A glutamate on a surface loop marked one end of the binding site on this target, an isochorismatase-like domain-containing protein from Bacillota. The site was built mostly from loops and included several other acidic residues. A helical minibinder of 72 residues was mutated against it in successive rounds, each starting from the best design so far, called the running best. All structures and binding outcomes were computed, and none was checked by experiment.

Target sequence: MSNVVLMIVDVQNSLVKAQPYNKETVIENIKKLISSARTSNKEVIYVRHDDGKGSELEPGTEGWQVYEDIAPTGSEAIFEKQYNSAFFKTSLREYLVSKGIDTIILVGLQTEYCIDATCKSAFDYGYKIIMPEETNTTFDNEFLPANKLYEFYNYKIWDKRFAEVISLKDTIKLYLEG

Starting binder: SIADIKDPGARRALERTFREAIATLRRLRREDPEAAYGGNFSEYERANRQIVRAYREGDLAELERLLRRLQQ

Computed backbone of the complex, before any changes:
């Protein structure tokens, strides 16, 4: 029997406004996961990146805030981070232990940075990790277009090595309903 | 878009300017004492996104502007 959390990483206004690959689909899918989790009394937690004063993710600025369409309720926990992994120098690990969480549905930005670092840290801690398709995304970089980065990480790096990469529908059916 | 540029000289100029902008940005990050172990990460990533976008749009003037800004 799984004790599941939906973990939403770095879906913040400045990053969403920069138009990441497949933005509309990714945001809509995350909204569906949030709705399903809340309806079924599964916990939703948020991770928010603080990149310091003067940055596009400076605490207190509009750009730093969680994207309004997926905003937390007053009871949903928010963890601030300053490094790629949501676990590094945060209270996230202690919190998840206190709640008996063993399974993480991991979504957000950026595929190759905070999502990858968080996935691998969670794997090392022994969590089961579910990666719903089209719920993480990124931008083109100087080596690869964003769609190739997405496909490479989800289907070559993560799936069956660190996580289960499955459809949105199967994620909801297997982990959020019931 | 870069795919729409058919003149080989124009494509070579775009490629050269892009490589120089990326190399300059990498050097600046490497030399920035505040950037150690992920510090200032979002600002260097923001600059990188601007350079990559200008390159993919085939916008040589914007790439040159970004490069000049980095060199100051």
């Amino acid at each position: 029997m799984s004790n599941v959390v939906l973990m939403i990483v770095d879906v913040q206004n400045s990053l969403v406004k920069a138009q990441p690959y497949n933005k509309e689909t990714v945001i809509e899918n995350i909204k569906k996961l949030i709705s399903s989790a809340r309806t079924s009394n599964k916990e939703v937690i948020y991770v928010r990146h603080d990149d310091g004063k003067g940055s596009e993710l400076e605490p207190g600025t509009e750009g730093w805030q969680v994207y309004e369409d997926i905003a937390p309720t007053g009871s949903e926990a928010i963890f601030e981070k300053q490094y790629n992994s949501a676990f590094f120098k945060t209270s996230l690990r202690e919190y998840l232990v206190s709640k008996g969480i063993d399974t993480i549905i991991l979504v957000g930005l950026q595929t190759e940075y905070c999502i990858d670092a968080t996935c691998k840290s969670a794997f090392d801690y022994g969590y089961k990790i579910i990666m719903p398709e089209e719920t993480n995304t990124t931008f083109d970089n100087e080596f690869l277009p964003a769609n190739k980065l997405y496909e490479f990480y989800n289907y070559k790096i993560w799936d069956k090595r660190f996580a289960e990469v499955i459809s949105l529908k199967d994620t909801i059916k297997l982990y959020l309903e019931g | 878009s870069i795919a729409d540029i058919k003149d080989p000289g124009a494509r070579r100029a775009l490629e050269r300017t892009f490589r120089e902008a990326i190399a300059t940005l990498r050097r600046l990050r490497r030399e920035d004492p505040e950037a150690a172990y992920g510090g200032n990460f979002s600002e260097y990533e923001r600059a990188n996104r601007q350079i990559v976008r200008a390159y993919r749009e085939g916008d040589l003037a914007e790439l040159e502007r970004l490069l000049r800004r980095l060199q100051q």

At the start, the binder's first helix surrounded that glutamate, the target's Glu142, with Phe18, Ile22 and a salt bridge from Arg26. Its second helix ran across the rest of the site, reaching the target's Asp51, Glu56, Tyr113 and the loop from Phe139 to Glu142. All mutations below were in the binder.

## Round 1: positions 40 and 43

The thing to know about Asn40 to Gly and Glu43 to Asn is that together they strengthened the predicted interaction with the target. Asn40, in the loop before the second helix, and Glu43, early in that helix, had only grazed the target's Asp51. Gly40 formed a backbone hydrogen bond to Asp51, while Asn43 hydrogen-bonded to the backbone of the target's Gly54 and Glu56 and rested against Ser55.

Glycine allows backbone angles that other residues resist, and a neutral amide can donate hydrogen bonds where a glutamate would face like charges. Either effect could have helped. Both mutations were carried forward.

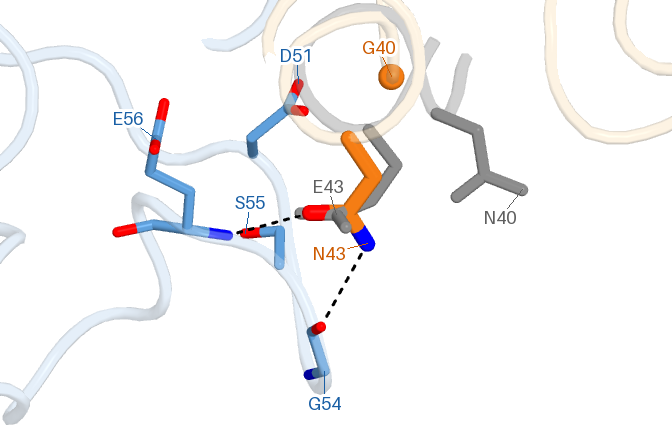
Asn40 to Gly and Glu43 to Asn beside the target's Asp51, Gly54, Ser55 and Glu56, with old side chains in gray, new ones in orange and target residues in blue. In every panel, a dashed line is a polar contact in that particular model; the text follows the consensus of the predictions, so the two can differ.

## Round 2: positions 18 and 37

Under Phe18 to His and Tyr37 to Arg, predicted binding was impaired. Phe18 had lain against the target's Glu142, whereas the smaller, more polar histidine made no lasting contact. In the loop, Arg37 brushed the target's Tyr83 as lightly as the tyrosine had. Lost packing at Glu142 was a plausible cause, although either mutation could have contributed. Neither was kept.

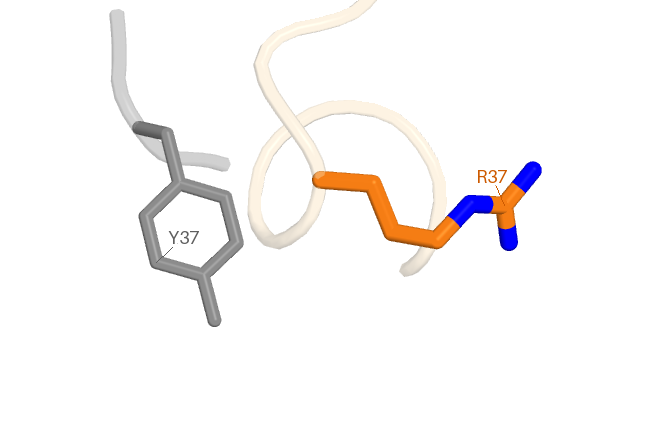
Tyr37 to Arg, with the old binder laid onto the new pose and no target residue near enough to draw.

## Round 3: positions 31 and 48

With Glu31 to Gln and Asn48 to Gln in place, the modelled target was engaged less well than by the running best. Position 31, in the first helix, had no steady contact in either form. Asn48, in the second helix, had hydrogen-bonded to the target's Glu142, but Gln48 merely skimmed Tyr113, Asn141 and Glu142. Glutamine carries the same amide one carbon farther out, which may have spoiled the fit. The pair was discarded.

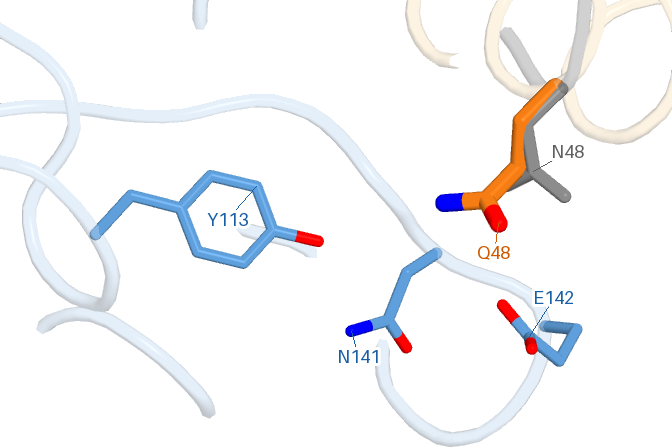
Asn48 to Gln near the target's Tyr113, Asn141 and Glu142.

## Round 4: positions 22 and 42

For Ile22 to Thr and Ser42 to Asp, the predicted binding outlook was negative. Thr22 retained little of the isoleucine's packing on the target's Glu142. Ser42 had fitted against the target's Asp51 and Leu57, hydrogen-bonding to Asp51 through both backbone and side chain. Asp42 kept only the backbone bond and placed a negative charge beside another.

The neighbouring contacts shifted too. The binder's Gly40 and Phe41 lost their backbone bonds to Asp51, and Asn43 left Ser55. Gly39 gained a backbone bond to the target's Asn84, and Phe41 settled against its Asp10 and Leu15. Charge repulsion could have driven this rearrangement, but its effect could not be separated from that of Thr22. Both mutations were dropped.

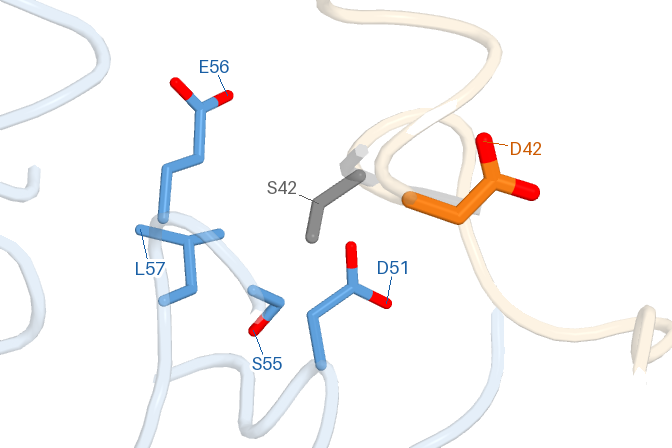
Ser42 to Asp with the target's Asp51, Ser55, Glu56 and Leu57.

## Round 5: position 41

The thing to know about Phe41 to Asn is that it left the predicted interaction essentially alone. In the running best, this residue at the start of the second helix bonded to the target's Asp51 through its backbone, and asparagine did the same. A main-chain bond can survive a large change of side chain, which probably explained the tolerance. With no clear gain, Phe41 stayed.

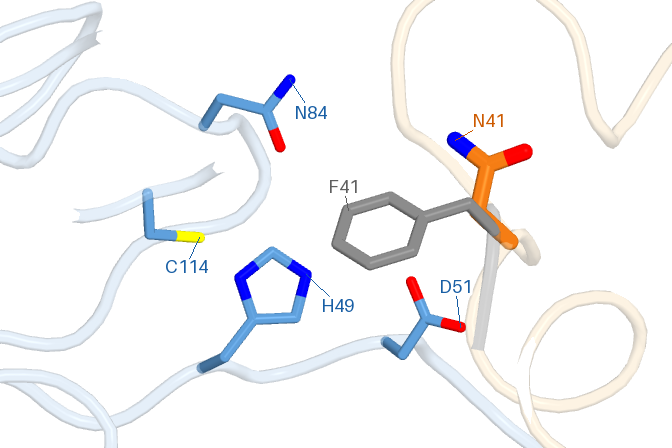
Phe41 to Asn among the target's His49, Asp51, Asn84 and Cys114.

## Round 6: positions 22 and 49

Under Ile22 to Val and Arg49 to Asp, predicted binding was severely impaired. Val22 still packed on the target's Glu142. Arg49, in the second helix, had formed a salt bridge with the target's Glu56 and leaned on Phe139, whereas Asp49 made only glancing contact with Phe139 and Asp140.

Replacing a long, positive side chain with a short, negative one removed both reach and charge complementarity. That made position 49 the likelier source of the large loss, though it was not tested alone. The running best was unchanged.

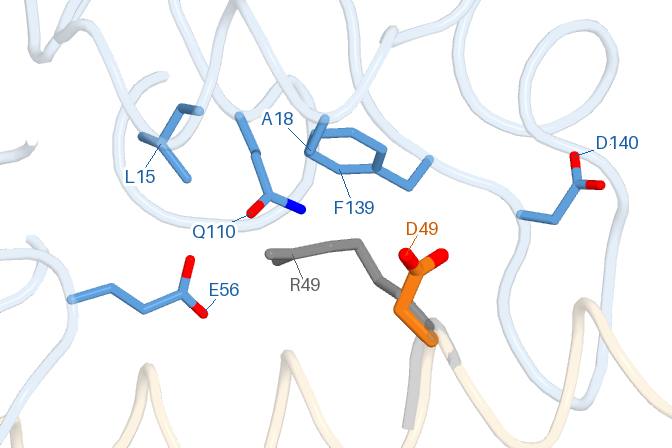
Arg49 to Asp, with target residues including Glu56, Phe139 and Asp140.

## Round 7: positions 41 and 46

With Phe41 to Met and Arg46 to Leu in place, the modelled target was engaged about as well as by the running best. Met41 preserved the backbone bond to the target's Asp51. In the second helix, Leu46 packed against the target's Glu56 just as Arg46 had. That arginine had formed no salt bridge, so its hydrocarbon stem may have been the useful part, and leucine could supply a similar surface. Neither mutation was adopted.

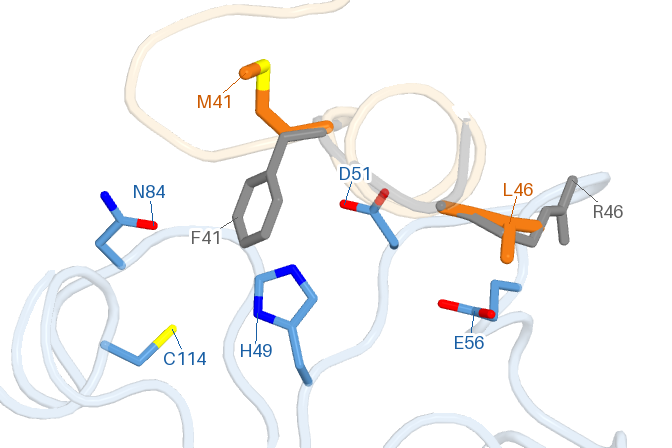
Phe41 to Met and Arg46 to Leu, with target residues including Asp51, Glu56 and Asn84.

## Round 8: position 36

For Ala36 to Arg, the predicted binding outlook was positive. The alanine, in the loop between the first and second helices, had made no steady contact. Arginine reached the target, forming a salt bridge with Asp51, hydrogen-bonding to the backbone of Gln82 and packing against that residue.

Its length and positively charged, hydrogen-donating tip appeared well suited to a carboxylate and a stretch of backbone lying beyond alanine's reach. Because the mutation was made alone, the gain could be assigned to it. Arg36 joined Gly40 and Asn43 in the running best.

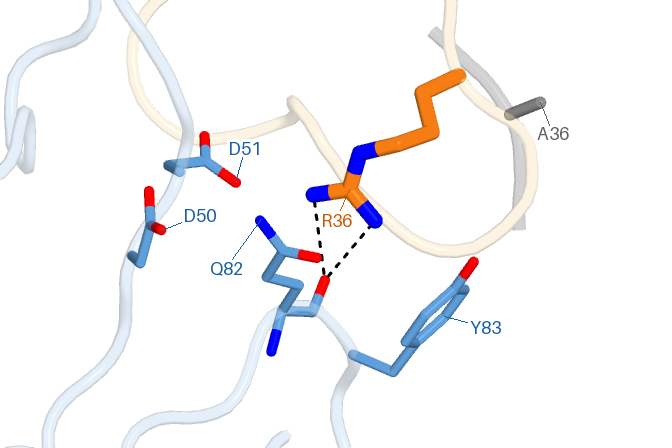
Ala36 to Arg by the target's Asp50, Asp51, Gln82 and Tyr83, with the old binder laid onto the new pose.

## Round 9: position 48

The thing to know about Asn48 to Gln, made here by itself, is that it weakened the predicted interaction. This time glutamine kept the hydrogen bond to the target's Glu142, so the contacts did not explain the decline. Glutamine had now fared worse both with and without that bond, suggesting that the shorter amide suited the space better. Asn48 was retained.

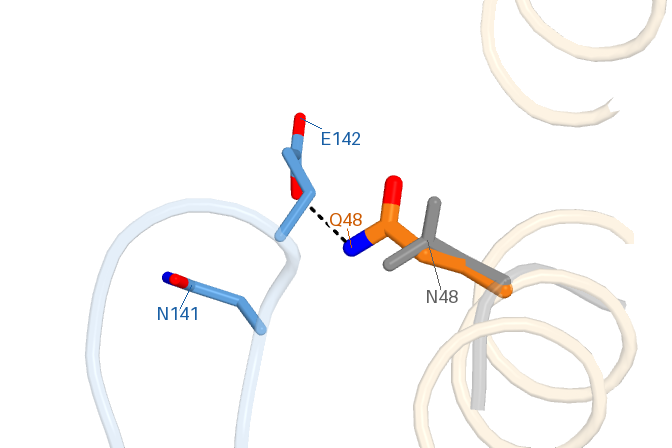
Asn48 to Gln next to the target's Asn141 and Glu142.

## Round 10: positions 24 and 41

Under Thr24 to Glu and Phe41 to Asn, predicted binding was impaired. Position 24, in the first helix, stayed clear of the target, and Asn41 again kept the backbone bond to the target's Asp51. Elsewhere, the binder's Arg36 lost its salt bridge to Asp51, and Ser42 lost a hydrogen bond to the backbone of the target's Glu56.

The earlier tolerance of Asn41 cast suspicion on Glu24, but that test had preceded Arg36, so the cause remained uncertain. The pair was set aside.

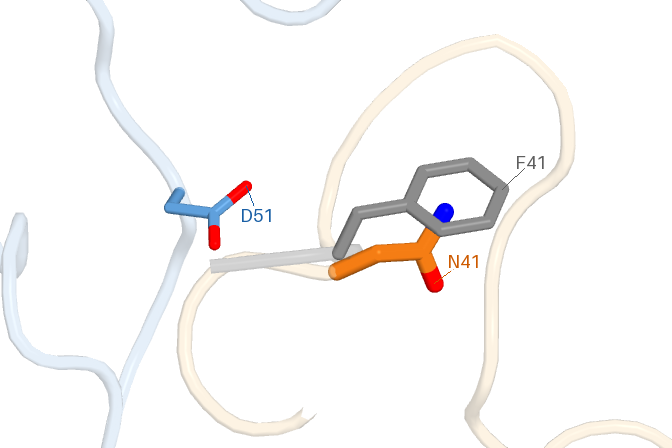
Phe41 to Asn beside the target's Asp51.

## Round 11: positions 35 and 60

With Ala35 to Val and Leu60 to Ser in place, the modelled target was engaged about as well as by the running best. Neither position, in the loop and third helix respectively, made steady contact before or after. The binder's Tyr37 gained packing on the target's Tyr83, while the Arg36 salt bridge and the bond from Ser42 to Glu56 again disappeared. The new packing may have compensated, or those bonds may have been marginal. Losing them evidently did not guarantee a worse prediction. Neither mutation was carried forward.

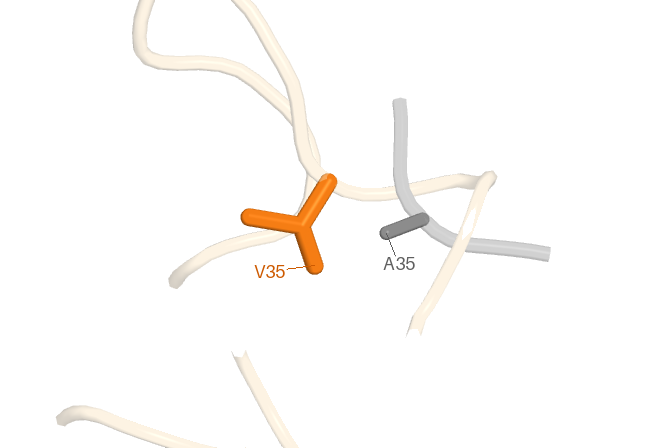
Ala35 to Val, with no target residue within drawing range.

## Round 12: position 39

For Gly39 to Ser, the predicted binding outlook was negative. This loop glycine had sat at the fringe of the target's Asp51 and Gln82. Serine packed against the target's Tyr83 instead, and the Arg36 salt bridge and the Ser42 bond to Glu56 were lost. Even a small side chain restricts the backbone relative to glycine and may have disturbed the loop, so an added contact did not mean a better interface. Gly39 remained.

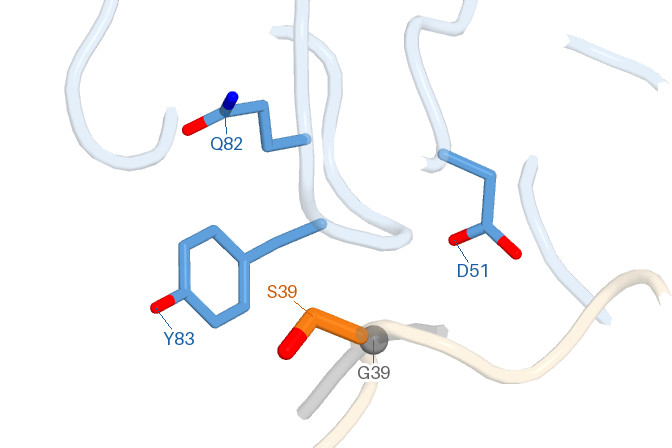
Gly39 to Ser near the target's Asp51, Gln82 and Tyr83.

## Round 13: positions 29 and 50

The thing to know about Arg29 to Met and Gln50 to Glu is that the combination weakened the predicted interaction. These positions, in the first and second helices, had no steady target contact in either design. The same Arg36 and Ser42 bonds vanished, but the contacts offered no direct explanation. Both mutations made the binder more negative, which might have been unfavorable near an acidic site. Neither was kept.

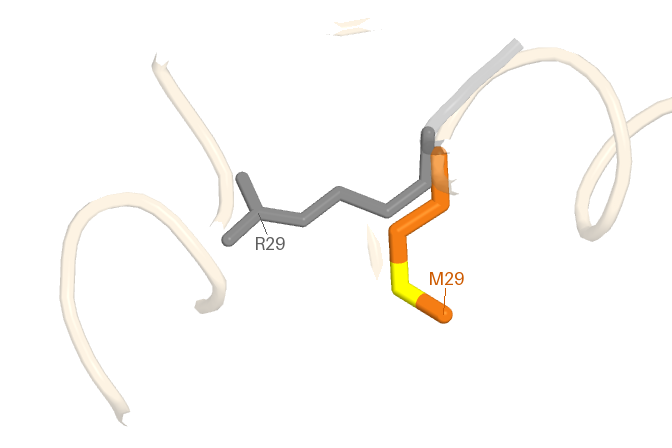
Arg29 to Met, with no target residue close enough to show.

## Round 14: position 2

Under Ile2 to Leu, predicted binding was preserved. The residue lay at the binder's amino terminus and made no lasting contact with the target in either form. Exchanging similar hydrophobic side chains there presumably changed little that the target could sense, and Ile2 stayed.

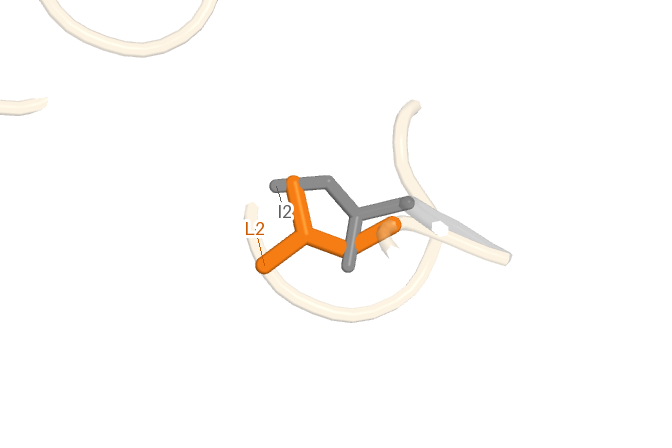
Ile2 to Leu, with no target residue near enough to appear.

## Round 15: position 37

With Tyr37 to Lys in place, the modelled target was engaged less well than by the running best. The tyrosine's faint contact with the target's Tyr83 disappeared, as did the neighbouring Arg36 salt bridge to Asp51. Together with the arginine tried in round 2, this suggested that a flexible, positive side chain was a poor substitute for the ring, which may have helped to organize the loop. Tyr37 was retained.

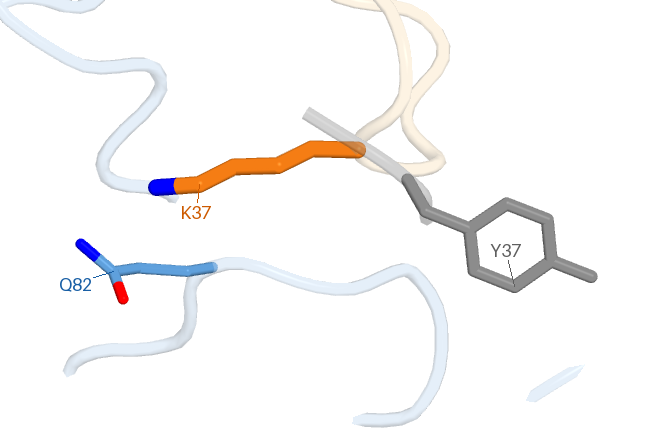
Tyr37 to Lys with the target's Gln82.

## Round 16: positions 48 and 56

For Asn48 to Gln and Arg56 to Ala, the predicted binding outlook was negative. Gln48 still hydrogen-bonded to the target's Glu142. Arg56, late in the second helix, had formed a salt bridge with the target's Asp140 and packed on Asp140 and Pro145, whereas alanine reached neither. The Arg36 salt bridge and the Ser42 bond to Glu56 were also absent. Removing Arg56 was plausibly costly, but Gln48 had been unfavorable alone and could have accounted for the result. Both were rejected.

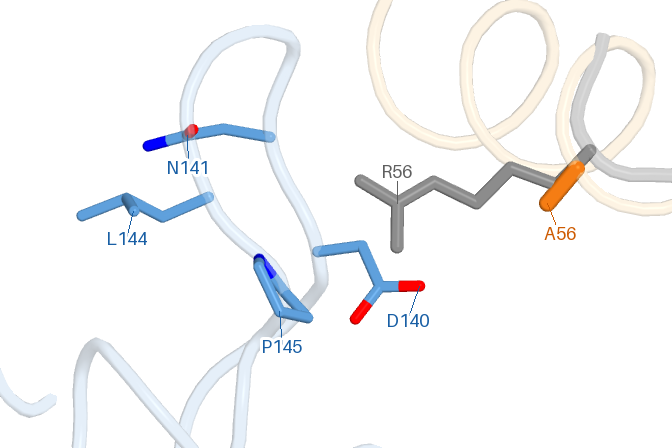
Arg56 to Ala opposite the target's Asp140, Asn141, Leu144 and Pro145.

## Round 17: position 31

The thing to know about Glu31 to Gln is that it left the predicted interaction about where it was. Neither side chain held a contact with the target. This supported the inference that Gln48 had caused the decline in round 3, although the background now included Arg36. The mutation was not adopted.

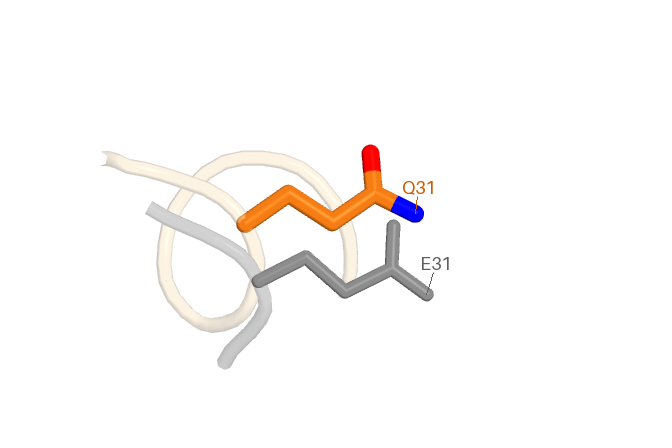
Glu31 to Gln, with no target residue close enough to draw.

## The resulting design

The best design overall came from round 8 and carried Ala36 to Arg, Asn40 to Gly and Glu43 to Asn. Its predicted binding was far better than that of the starting binder, and its interface was modelled with confidence.

Final binder: SIADIKDPGARRALERTFREAIATLRRLRREDPEARYGGGFSNYERANRQIVRAYREGDLAELERLLRRLQQ

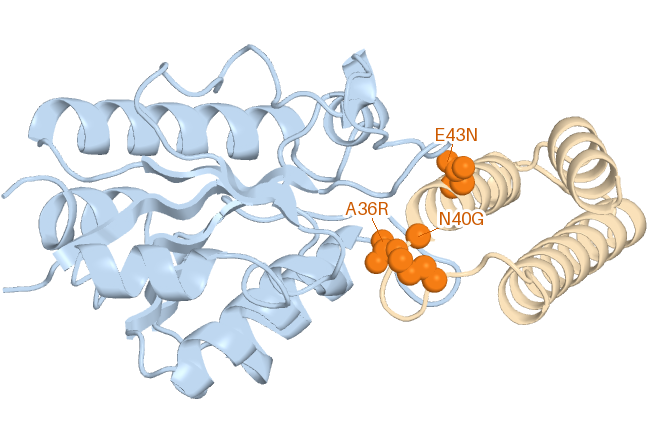
The whole final complex, with the target in pale blue, the binder in pale orange and the side chains that differ from the start as orange spheres.

## What the target asked of a binder

The predictions favored long, positive side chains placed to meet the target's carboxylates: the binder's Arg36 at Asp51, Arg49 at Glu56, Arg56 at Asp140 and Arg26 at Glu142. Only Arg36 was tested in isolation, and Arg26 was never varied.

Around the target's Asp51, they favored small residues that allowed close hydrogen bonding, namely Gly39 and Gly40 in the binder's loop and the neutral, polar Ser42 and Asn43 in the helix that followed. Around Glu142, the favored arrangement was hydrophobic packing from Phe18, Ile22 and Val52, with the short amide of Asn48. The binder's Glu45, also unvaried, packed against the target's Tyr113. Positions 41 and 46 appeared more permissive, since their backbone bonding and packing survived substitution.

The predictions argued against acidic residues at binder positions 42, 43 and 49 and smaller, polar residues at 18 and 22, although all of that evidence came from paired mutations. Single mutations argued more directly against lengthening Asn48 to glutamine, giving Gly39 a serine side chain or replacing Tyr37 with lysine.